# Side-chain replacements in a minibinder against a peptidase S8/S53 domain-containing protein

The surface covered by the binder on this peptidase S8/S53 domain-containing protein consisted of strands bearing aromatic side chains, several surrounding loops and a short helical stretch. The binder, a 71-residue miniprotein, met it through helices 1 and 4. All structures and binding effects described here were inferred by computation, and none was observed experimentally.

Target sequence: MADHYGMRADAPPGWQVAVTRRPGTEPGSAARSADAEGDVTRPVLHACTRPMPADRGDFGSNVVDLLGPDDVFVALVDYGTEVADQGLFERQGMPRLAPSQFGPNRLQRPLPGLSASQHFFSSGGRAFCLFTVVGSHARRMASVPRAAALVSTIRITDRATLARQGGRP

Starting binder: MRELSETEKWILIGVLRQQWRDYNPDEADEEEFEELLEMIGDGLDLDEIRERFSPGLYRFFLNIYRNLYRR

Backbone model:
Amino acid sequence: MADHYGMRADAPPGWQVAVTRRPGTEPGSAARSADAEGDVTRPVLHACTRPMPADRGDFGSNVVDLLGPDDVFVALVDYGTEVADQGLFERQGMPRLAPSQFGPNRLQRPLPGLSASQHFFSSGGRAFCLFTVVGSHARRMASVPRAAALVSTIRITDRATLARQGGRP
Amino acid sequence: MRELSETEKWILIGVLRQQWRDYNPDEADEEEFEELLEMIGDGLDLDEIRERFSPGLYRFFLNIYRNLYRR
């Protein structure tokens, strides 16, 4: 099971899980500008019911195009601590996924037959986005519970505990 | 809808850029996207964004922006 950046999952059989961060600029630098945000990368947890290409985007580029009708892709994107508990990230706790939250218009680009949901939240003083794609909108009544089962295994280490683990003994 | 703080505007811009990277990794409409980000930074006006930008870009923006209302 992947356990990096204070995110881990104990996925059911049939899932691949990875916790990675693409090379790039650290988030939360002192200077803020539209240009500076262009190179920022963030830790992500990815999970999929099929093998995932290593060269994939944080929100599923190069993966979501490969999903079969019964497949699911899940992304949990770590937005750090500075913006936690406020604005976009005011909602507390890992969301509960329901089929009614999924729509084709929630994808970043049109993908025939697919649908997605997107949730911004905070947990343990850390900010996240949970982005879920199902391979068939028509089959979401079966596939969304599969996604929810994976999501129920995700554990997020709170910021205080993570700081002690990454700081000095 | 309440006015966005400066911090909220920069977080929204950052989220849009991160997801744009996935949506359009090599490509088209980069100038239009940069114009959208400048408009958000200068002052967010939903009616102007809807009228000024392509429907695809508006939909992309709205998918993220609507989360400020549902929370």
């Amino acid at each position: 099971m992947a356990d990096h950046y204070g995110m881990r999952a104990d996925a059911p059989p049939g899932w691949q899980v990875a916790v990675t961060r693409r090379p790039g600029t650290e988030p939360g630098s002192a200077a803020r500008s539209a240009d500076a945000e262009g190179d920022v990368t963030r830790p992500v947890l990815h999970a999929c019911t099929r093998p995932m290409p290593a060269d994939r985007g944080d929100f599923g580029s190069n993966v979501v195009d490969l999903l079969g009708p019964d497949d699911v892709f899940v992304a949990l994107v770590d937005y750090g601590t500075e913006v936690a508990d406020q604005g976009l990230f005011e909602r507390q706790g890992m969301p509960r996924l329901a089929p009614s939250q999924f729509g084709p218009n929630r994808l970043q680009r049109p993908l025939p037959g697919l649908s997605a949901s997107q949730h911004f939240f905070s947990s343990g003083g850390r900010a996240f986005c949970l982005f879920t794609v199902v391979g068939s909108h028509a089959r979401r009544m079966a596939s969304v519970p599969r996604a929810a089962a994976l999501v129920s295994t995700i554990r997020i280490t709170d910021r205080a505990t993570l700081a002690r683990q990454g700081g000095r003994p | 809808m309440r006015e966005l703080s400066e911090t909220e505007k920069w977080i929204l811009i950052g989220v849009l850029r991160q997801q744009w990277r996935d949506y359009n990794p090599d490509e088209a409409d980069e100038e239009e996207f940069e114009e959208l980000l400048e408009m958000i930074g200068d002052g967010l006006d939903l009616d102007e964004i809807r009228e000024r930008f392509s429907p695809g870009l508006y939909r992309f923006f709205l998918n993220i922006y609507r989360n400020l209302y549902r929370r």

Each design was made from the best one so far, called the incumbent, and compared with it. Replacements were always in the binder, and the residues they contacted belong to the target.

## Helix 1 and the rim of the site

The first design combined R17->M and D22->H in helix 1. R17 had rested against target E37, while D22 had hydrogen-bonded to target S61 and the backbone of D58, F59 and G60. The predicted effect was strongly negative. No reliable binding arrangement emerged, so new contacts could not be assigned. Losing a carboxylate suited to backbone NH groups may have contributed, but the two replacements were not separated.

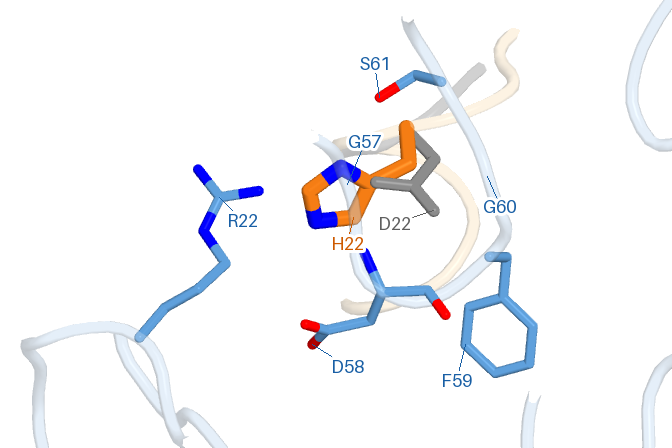
D22->H, with the variant laid onto the earlier pose beside target R22 and G57 to S61; the old side chain is gray, the new one orange and target residues blue. Each close-up shows one of several predicted models, with close polar atoms joined by dashes; some don't hold up in repeat predictions, and the text doesn't count them.

The next design paired W10->R in helix 1 with R70->D in the C-terminal tail. W10 had lain against target R32 and S33, whereas R70 had no lasting partner. This variant was expected to be a stronger binder and became the incumbent. Neither new residue held a persistent contact, leaving the gain unexplained.

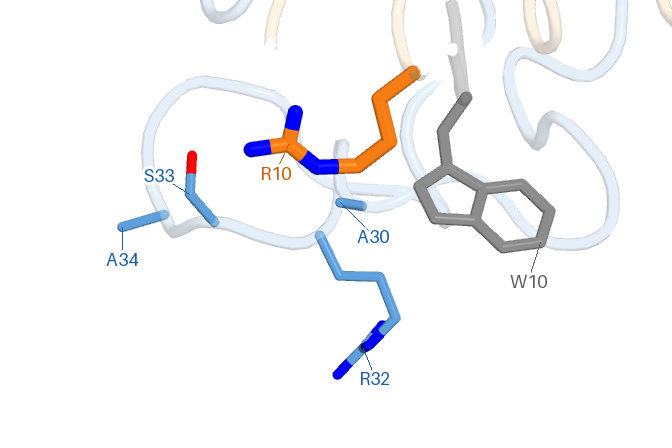
W10->R beside target A30, R32, S33 and A34.

L12->V, Y23->Q and D70->Q were then introduced together. Of the old residues, only Y23 had engaged the target, at S61, V64, Q108 and R109. The predicted effect was negative, and the incumbent stayed. Q23 still reached target Q108 and R109 but not S61 or V64, and the backbone hydrogen bond from binder N24 to target R109 disappeared. The broad tyrosine ring probably covered this edge better, although the other replacements may also have mattered.

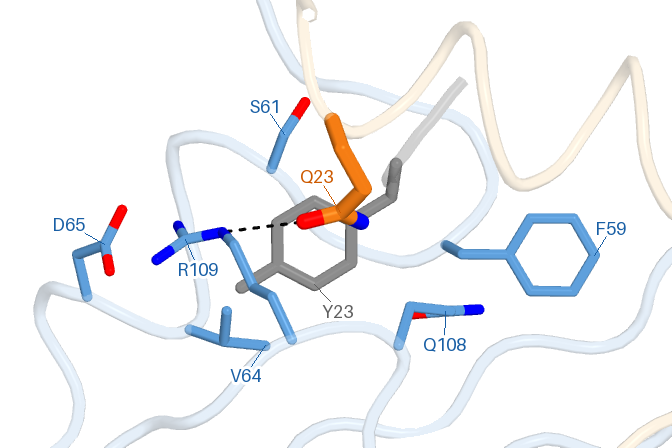
Y23->Q among target S61, V64, Q108 and R109.

## Around target R106 and Q118

R66->D reversed the charge of a helix 4 residue that had sat near the similarly positive target R106. Predicted binding was essentially unchanged, and the replacement was not kept. The like-charge pairing vanished, but D66 found no stable partner. Binder Y23 gained a hydrogen bond to target D65, while binder N63 lost one to the R106 backbone. The repulsion may have cost little, as is common for charges exposed to water.

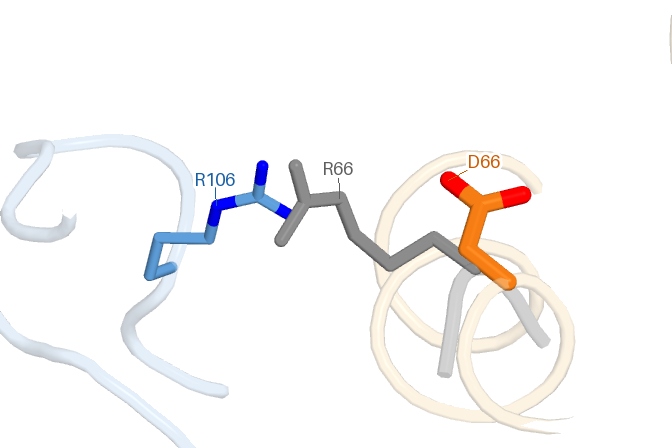
R66->D next to target R106.

Another design carried Q19->H, N63->D and R71->Y. In helix 1, Q19 had touched target F59 and hydrogen-bonded to Q108 and Q118. In helix 4, N63 had bonded to the backbone of target N105 and R106, and the terminal R71 had only grazed target R91. A much weaker binder was expected, and the design was dropped. It could not be placed on the target with confidence. One plausible cause was the loss of both amides: aspartate cannot donate a hydrogen bond to a backbone carbonyl, and histidine has a different shape from glutamine.

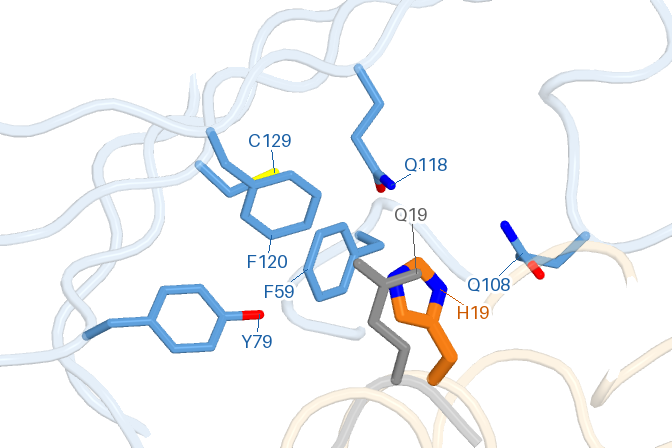
Q19->H with target F59, Y79, Q108, Q118, F120 and C129.

N67->E altered a helix 4 residue that had leaned on target F120. Its predicted effect was negative, so N67 remained. E67 kept that contact and formed a salt bridge with target R106, while binder N24 lost its backbone bond to target R109. The salt bridge may not have repaid the cost of partly removing water from a charged group beside a phenyl ring.

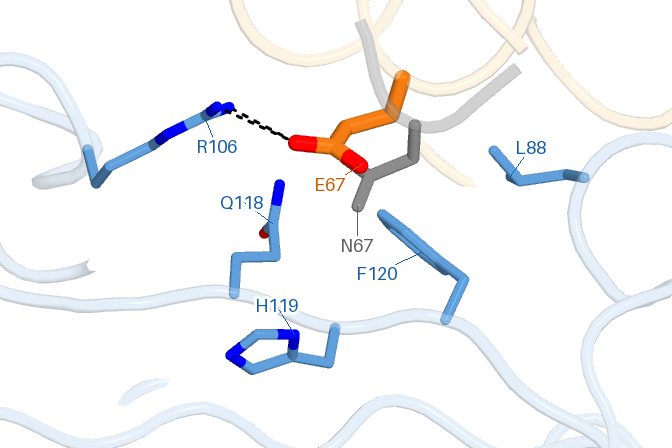
N67->E near target L88, R106, Q118 and F120.

## The target's V83–F89 loop and the binder's flanks

I11->L in helix 1 was tested with N24->Y in the following loop. I11 had nestled among target V83, Q86, L88 and F89, and the N24 backbone had bonded to target R109. The result was expected to be a weaker binder and was set aside. L11 reached only V83, and Y24 bonded to the backbone of target Q108 instead. Leucine branches farther from the backbone than isoleucine and may have fitted this largely hydrophobic patch less well, though its effect was not isolated.

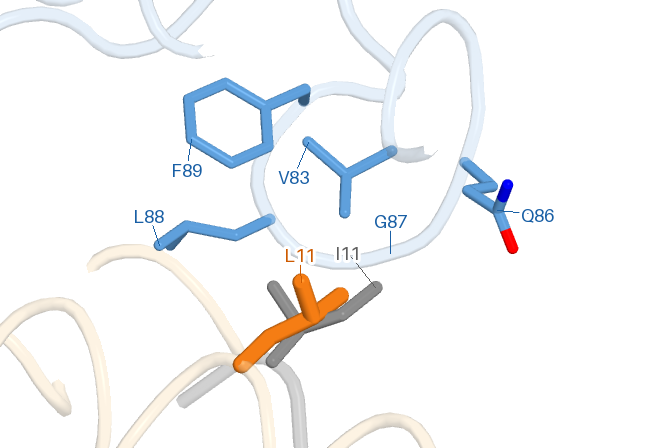
I11->L against target V83 and Q86 to F89.

R10->G and Y69->Q changed residues in helices 1 and 4 that had made no sustained contact with the target. The predicted effect was about neutral, and the incumbent was retained. The new residues also stayed clear of the target, which suggested that these positions tolerated quite different side chains.

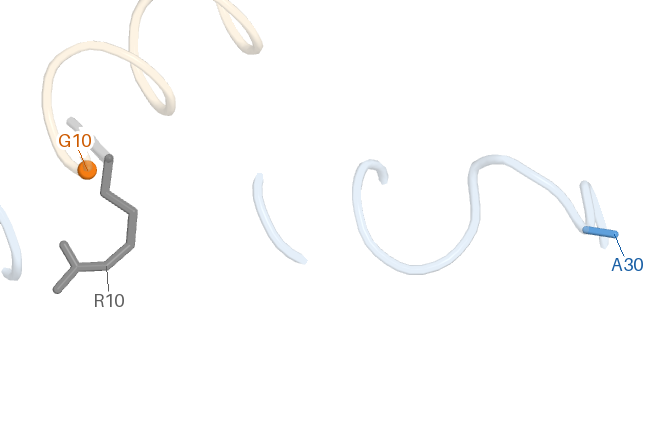
R10->G near target A30.

L68->V shortened a helix 4 side chain that had lain against target G87 and L88. Here the predicted effect was negative, and leucine was kept. V68 touched L88 but no longer G87, and binder E8, R21 and N63 showed altered contacts. Valine's shorter reach, perhaps together with its lower preference for helices, was a likely reason.

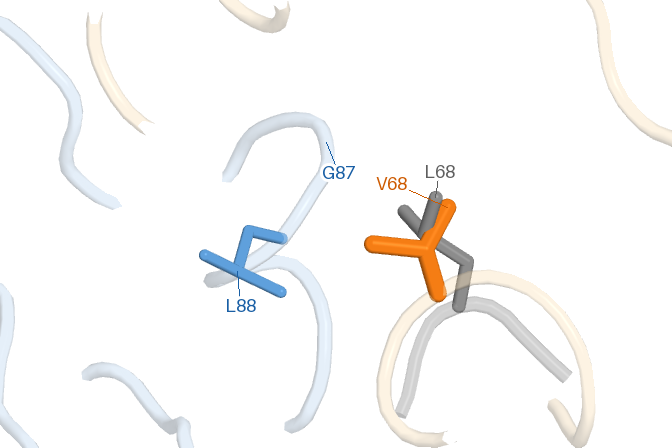
L68->V beside target G87 and L88.

## Near target Y79, Q108 and F120

The following design joined G14->Y in helix 1 to N67->V in helix 4. G14 had lacked a regular partner, while N67 had contacted target F120. It was expected to be a far weaker binder and was not carried forward. Y14 nevertheless lay against target Y79 and hydrogen-bonded to R42, and V67 touched target R106 and F120. Binder N24 lost its backbone bond to target R109, but the contacts did not account for so large a decline. Together with N67->E, the result hinted at a preference for asparagine at position 67.

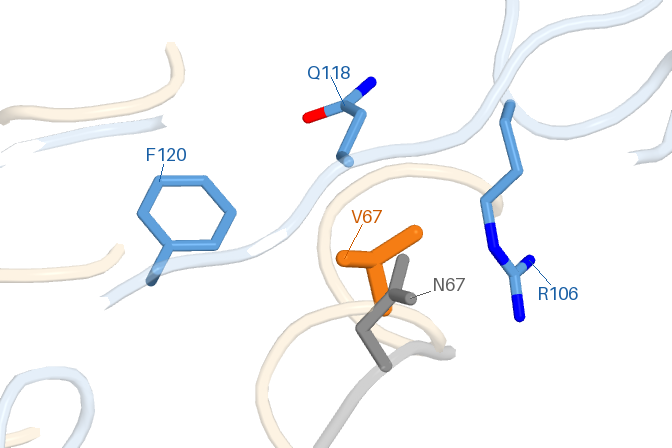
N67->V with target R106, Q118 and F120, the old binder laid onto the new pose.

Q18->D placed a shorter, acidic side chain in helix 1, where glutamine had touched and hydrogen-bonded to target Y79. The predicted effect was positive, making this design the incumbent. D18 preserved both interactions with Y79 and added a salt bridge to target R22. Because the replacement came alone, the gain belonged to it, and probably arose from adding a complementary charge without giving up the existing hydrogen bond.

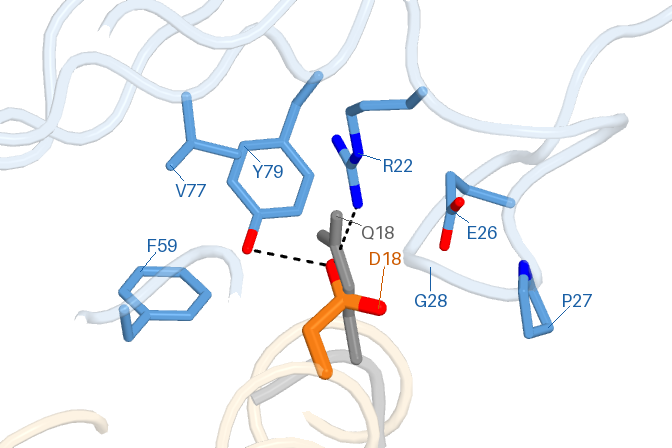
Q18->D among target R22, F59, V77 and Y79.

F60->L removed an aromatic ring in helix 4 that had rested on target Q108. A weaker binder was expected, and F60 stayed. L60 still touched Q108, although binder V15 lost contact with target L88. The larger ring may have helped to hold the helices in position, but the local contacts offered little explanation.

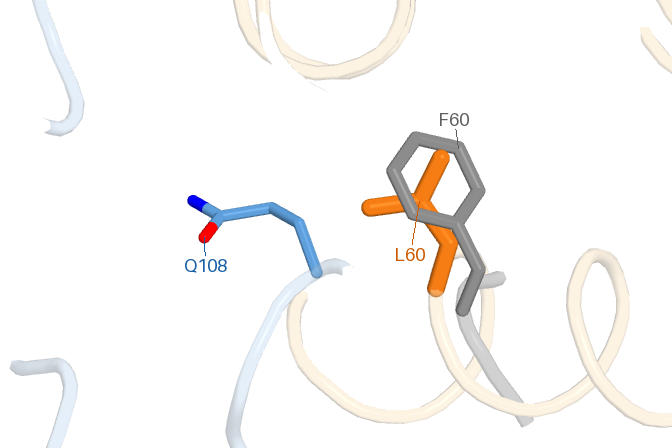
F60->L next to target Q108.

## Helix 1 and the end of helix 4

I11->L was next combined with L68->S. In the incumbent, I11 had contacted target V83, L88 and F89, and L68 had met G87 and L88 of the same loop. The predicted effect was large and negative, so neither was adopted. L11 touched V83 and Q86 but neither L88 nor F89, while S68 retained only L88. Thinning the nonpolar cover of this loop from both helices was a likely cause, consistent with the earlier designs at these positions.

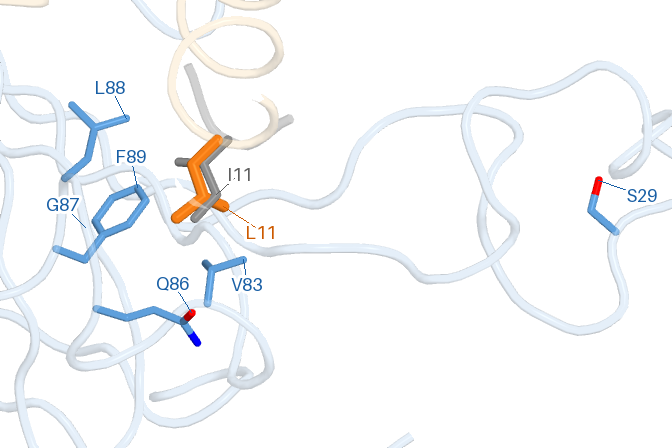
I11->L with target S29, V83 and Q86 to F89.

G14->H, L68->Y and R71->N formed another design. G14 had made no lasting contact, L68 had lain on target G87 and L88, and R71 had formed a salt bridge with target E90. The combination was expected to be a stronger binder, and all three replacements passed into the incumbent. H14 met target T25, while Y68 kept the leucine's contacts and added a hydrogen bond to the L88 backbone. N71 had no stable partner, and binder F60 and N63 lost their links to target Q108 and N105, respectively. Tyrosine may have suited the loop by offering both a nonpolar ring and a hydroxyl group, but no single replacement could be credited.

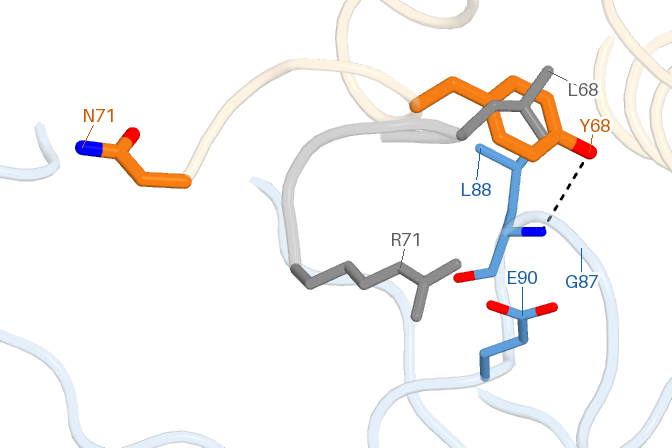
L68->Y and R71->N beside target G87, L88 and E90.

I11->V and V15->I exchanged two branched side chains one turn apart in helix 1. I11 had touched target V83, Q86, L88 and F89, and V15 had sat against target Y79, L88, F89 and F120. The predicted effect was sharply negative, leaving the incumbent in place. The binder was modelled in a different position, with V11 taking the former partners of V15 and I15 moving to target F59 and Q108. This suggested that the aromatic patch fitted valine closely and had little room for an extra carbon.

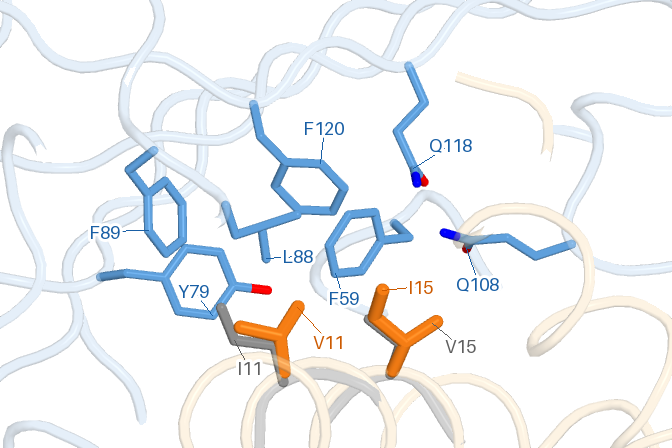
I11->V and V15->I with target F59, Y79, L88, F89, Q108 and F120, the old binder laid onto the new pose.

H14->F was paired with D22->P, both in helix 1. H14 had touched target T25, while D22 had lain against target G57, F59 and S61, hydrogen-bonding to S61 and the F59 backbone. The design was expected to bind about as well as the incumbent, which was retained. F14 spread across target T25, E26, P27, Y79 and V83, whereas P22 merely brushed D58. Binder D18 and Q19 gained hydrogen bonds to target T25 and Y79, respectively. Gains around position 14 may have offset losses at position 22, and in this setting D22 was not indispensable.

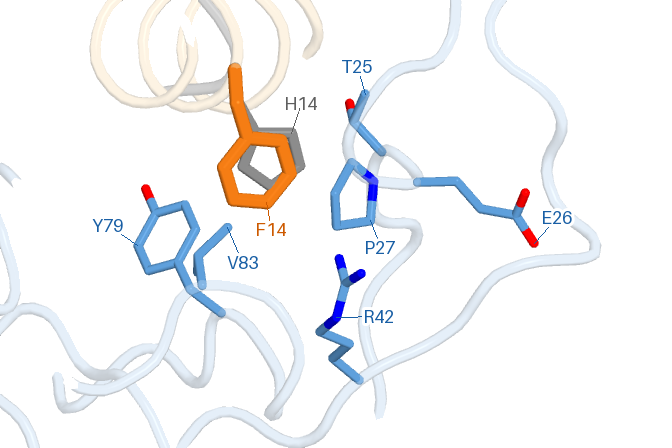
H14->F among target T25, E26, P27, R42, Y79 and V83.

## The whole interface

The best design overall carried W10->R, G14->H, Q18->D, L68->Y, R70->D and R71->N. It was expected to be a much stronger binder than the starting sequence, and its interface was predicted with confidence. In that model, binder D70 also formed a salt bridge with target R106.

Final binder: MRELSETEKRILIHVLRDQWRDYNPDEADEEEFEELLEMIGDGLDLDEIRERFSPGLYRFFLNIYRNYYDN

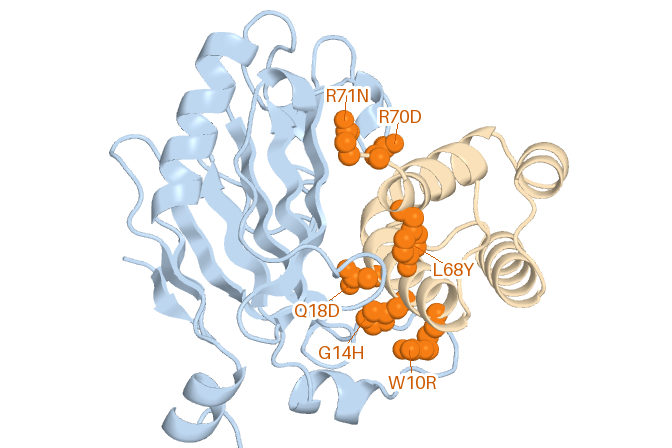
The whole final complex, with the target pale blue, the binder pale orange and side chains that differ from the start as orange spheres.

The predictions favored a closely fitted hydrophobic center, with isoleucine at binder position 11 against target V83, L88 and F89, and valine at position 15 against target Y79, L88, F89 and F120. At position 68 they favored leucine or tyrosine, both long enough to cover target G87 and L88, and at position 60 phenylalanine over leucine. The clearest polar preference was aspartate at position 18, which engaged both target R22 and Y79.

The best design also kept neutral amides at binder positions 19, 63 and 67, facing target Q118, R106 and F120, and tyrosine at position 23 against target Q108 and R109. Of these, only position 67 was tested alone. Binder D22 supplied hydrogen bonds to the target loop around F59, although proline was tolerated there alongside F14. Binder positions 10, 66 and 69 appeared more permissive.

The predictions argued against shortening residue 68, placing glutamate at position 67, or using combinations that reshaped residues 11 and 15. They also gave no reason to pursue new contacts for their own sake, since several designs gained a salt bridge or hydrogen bond and were still expected to bind more weakly.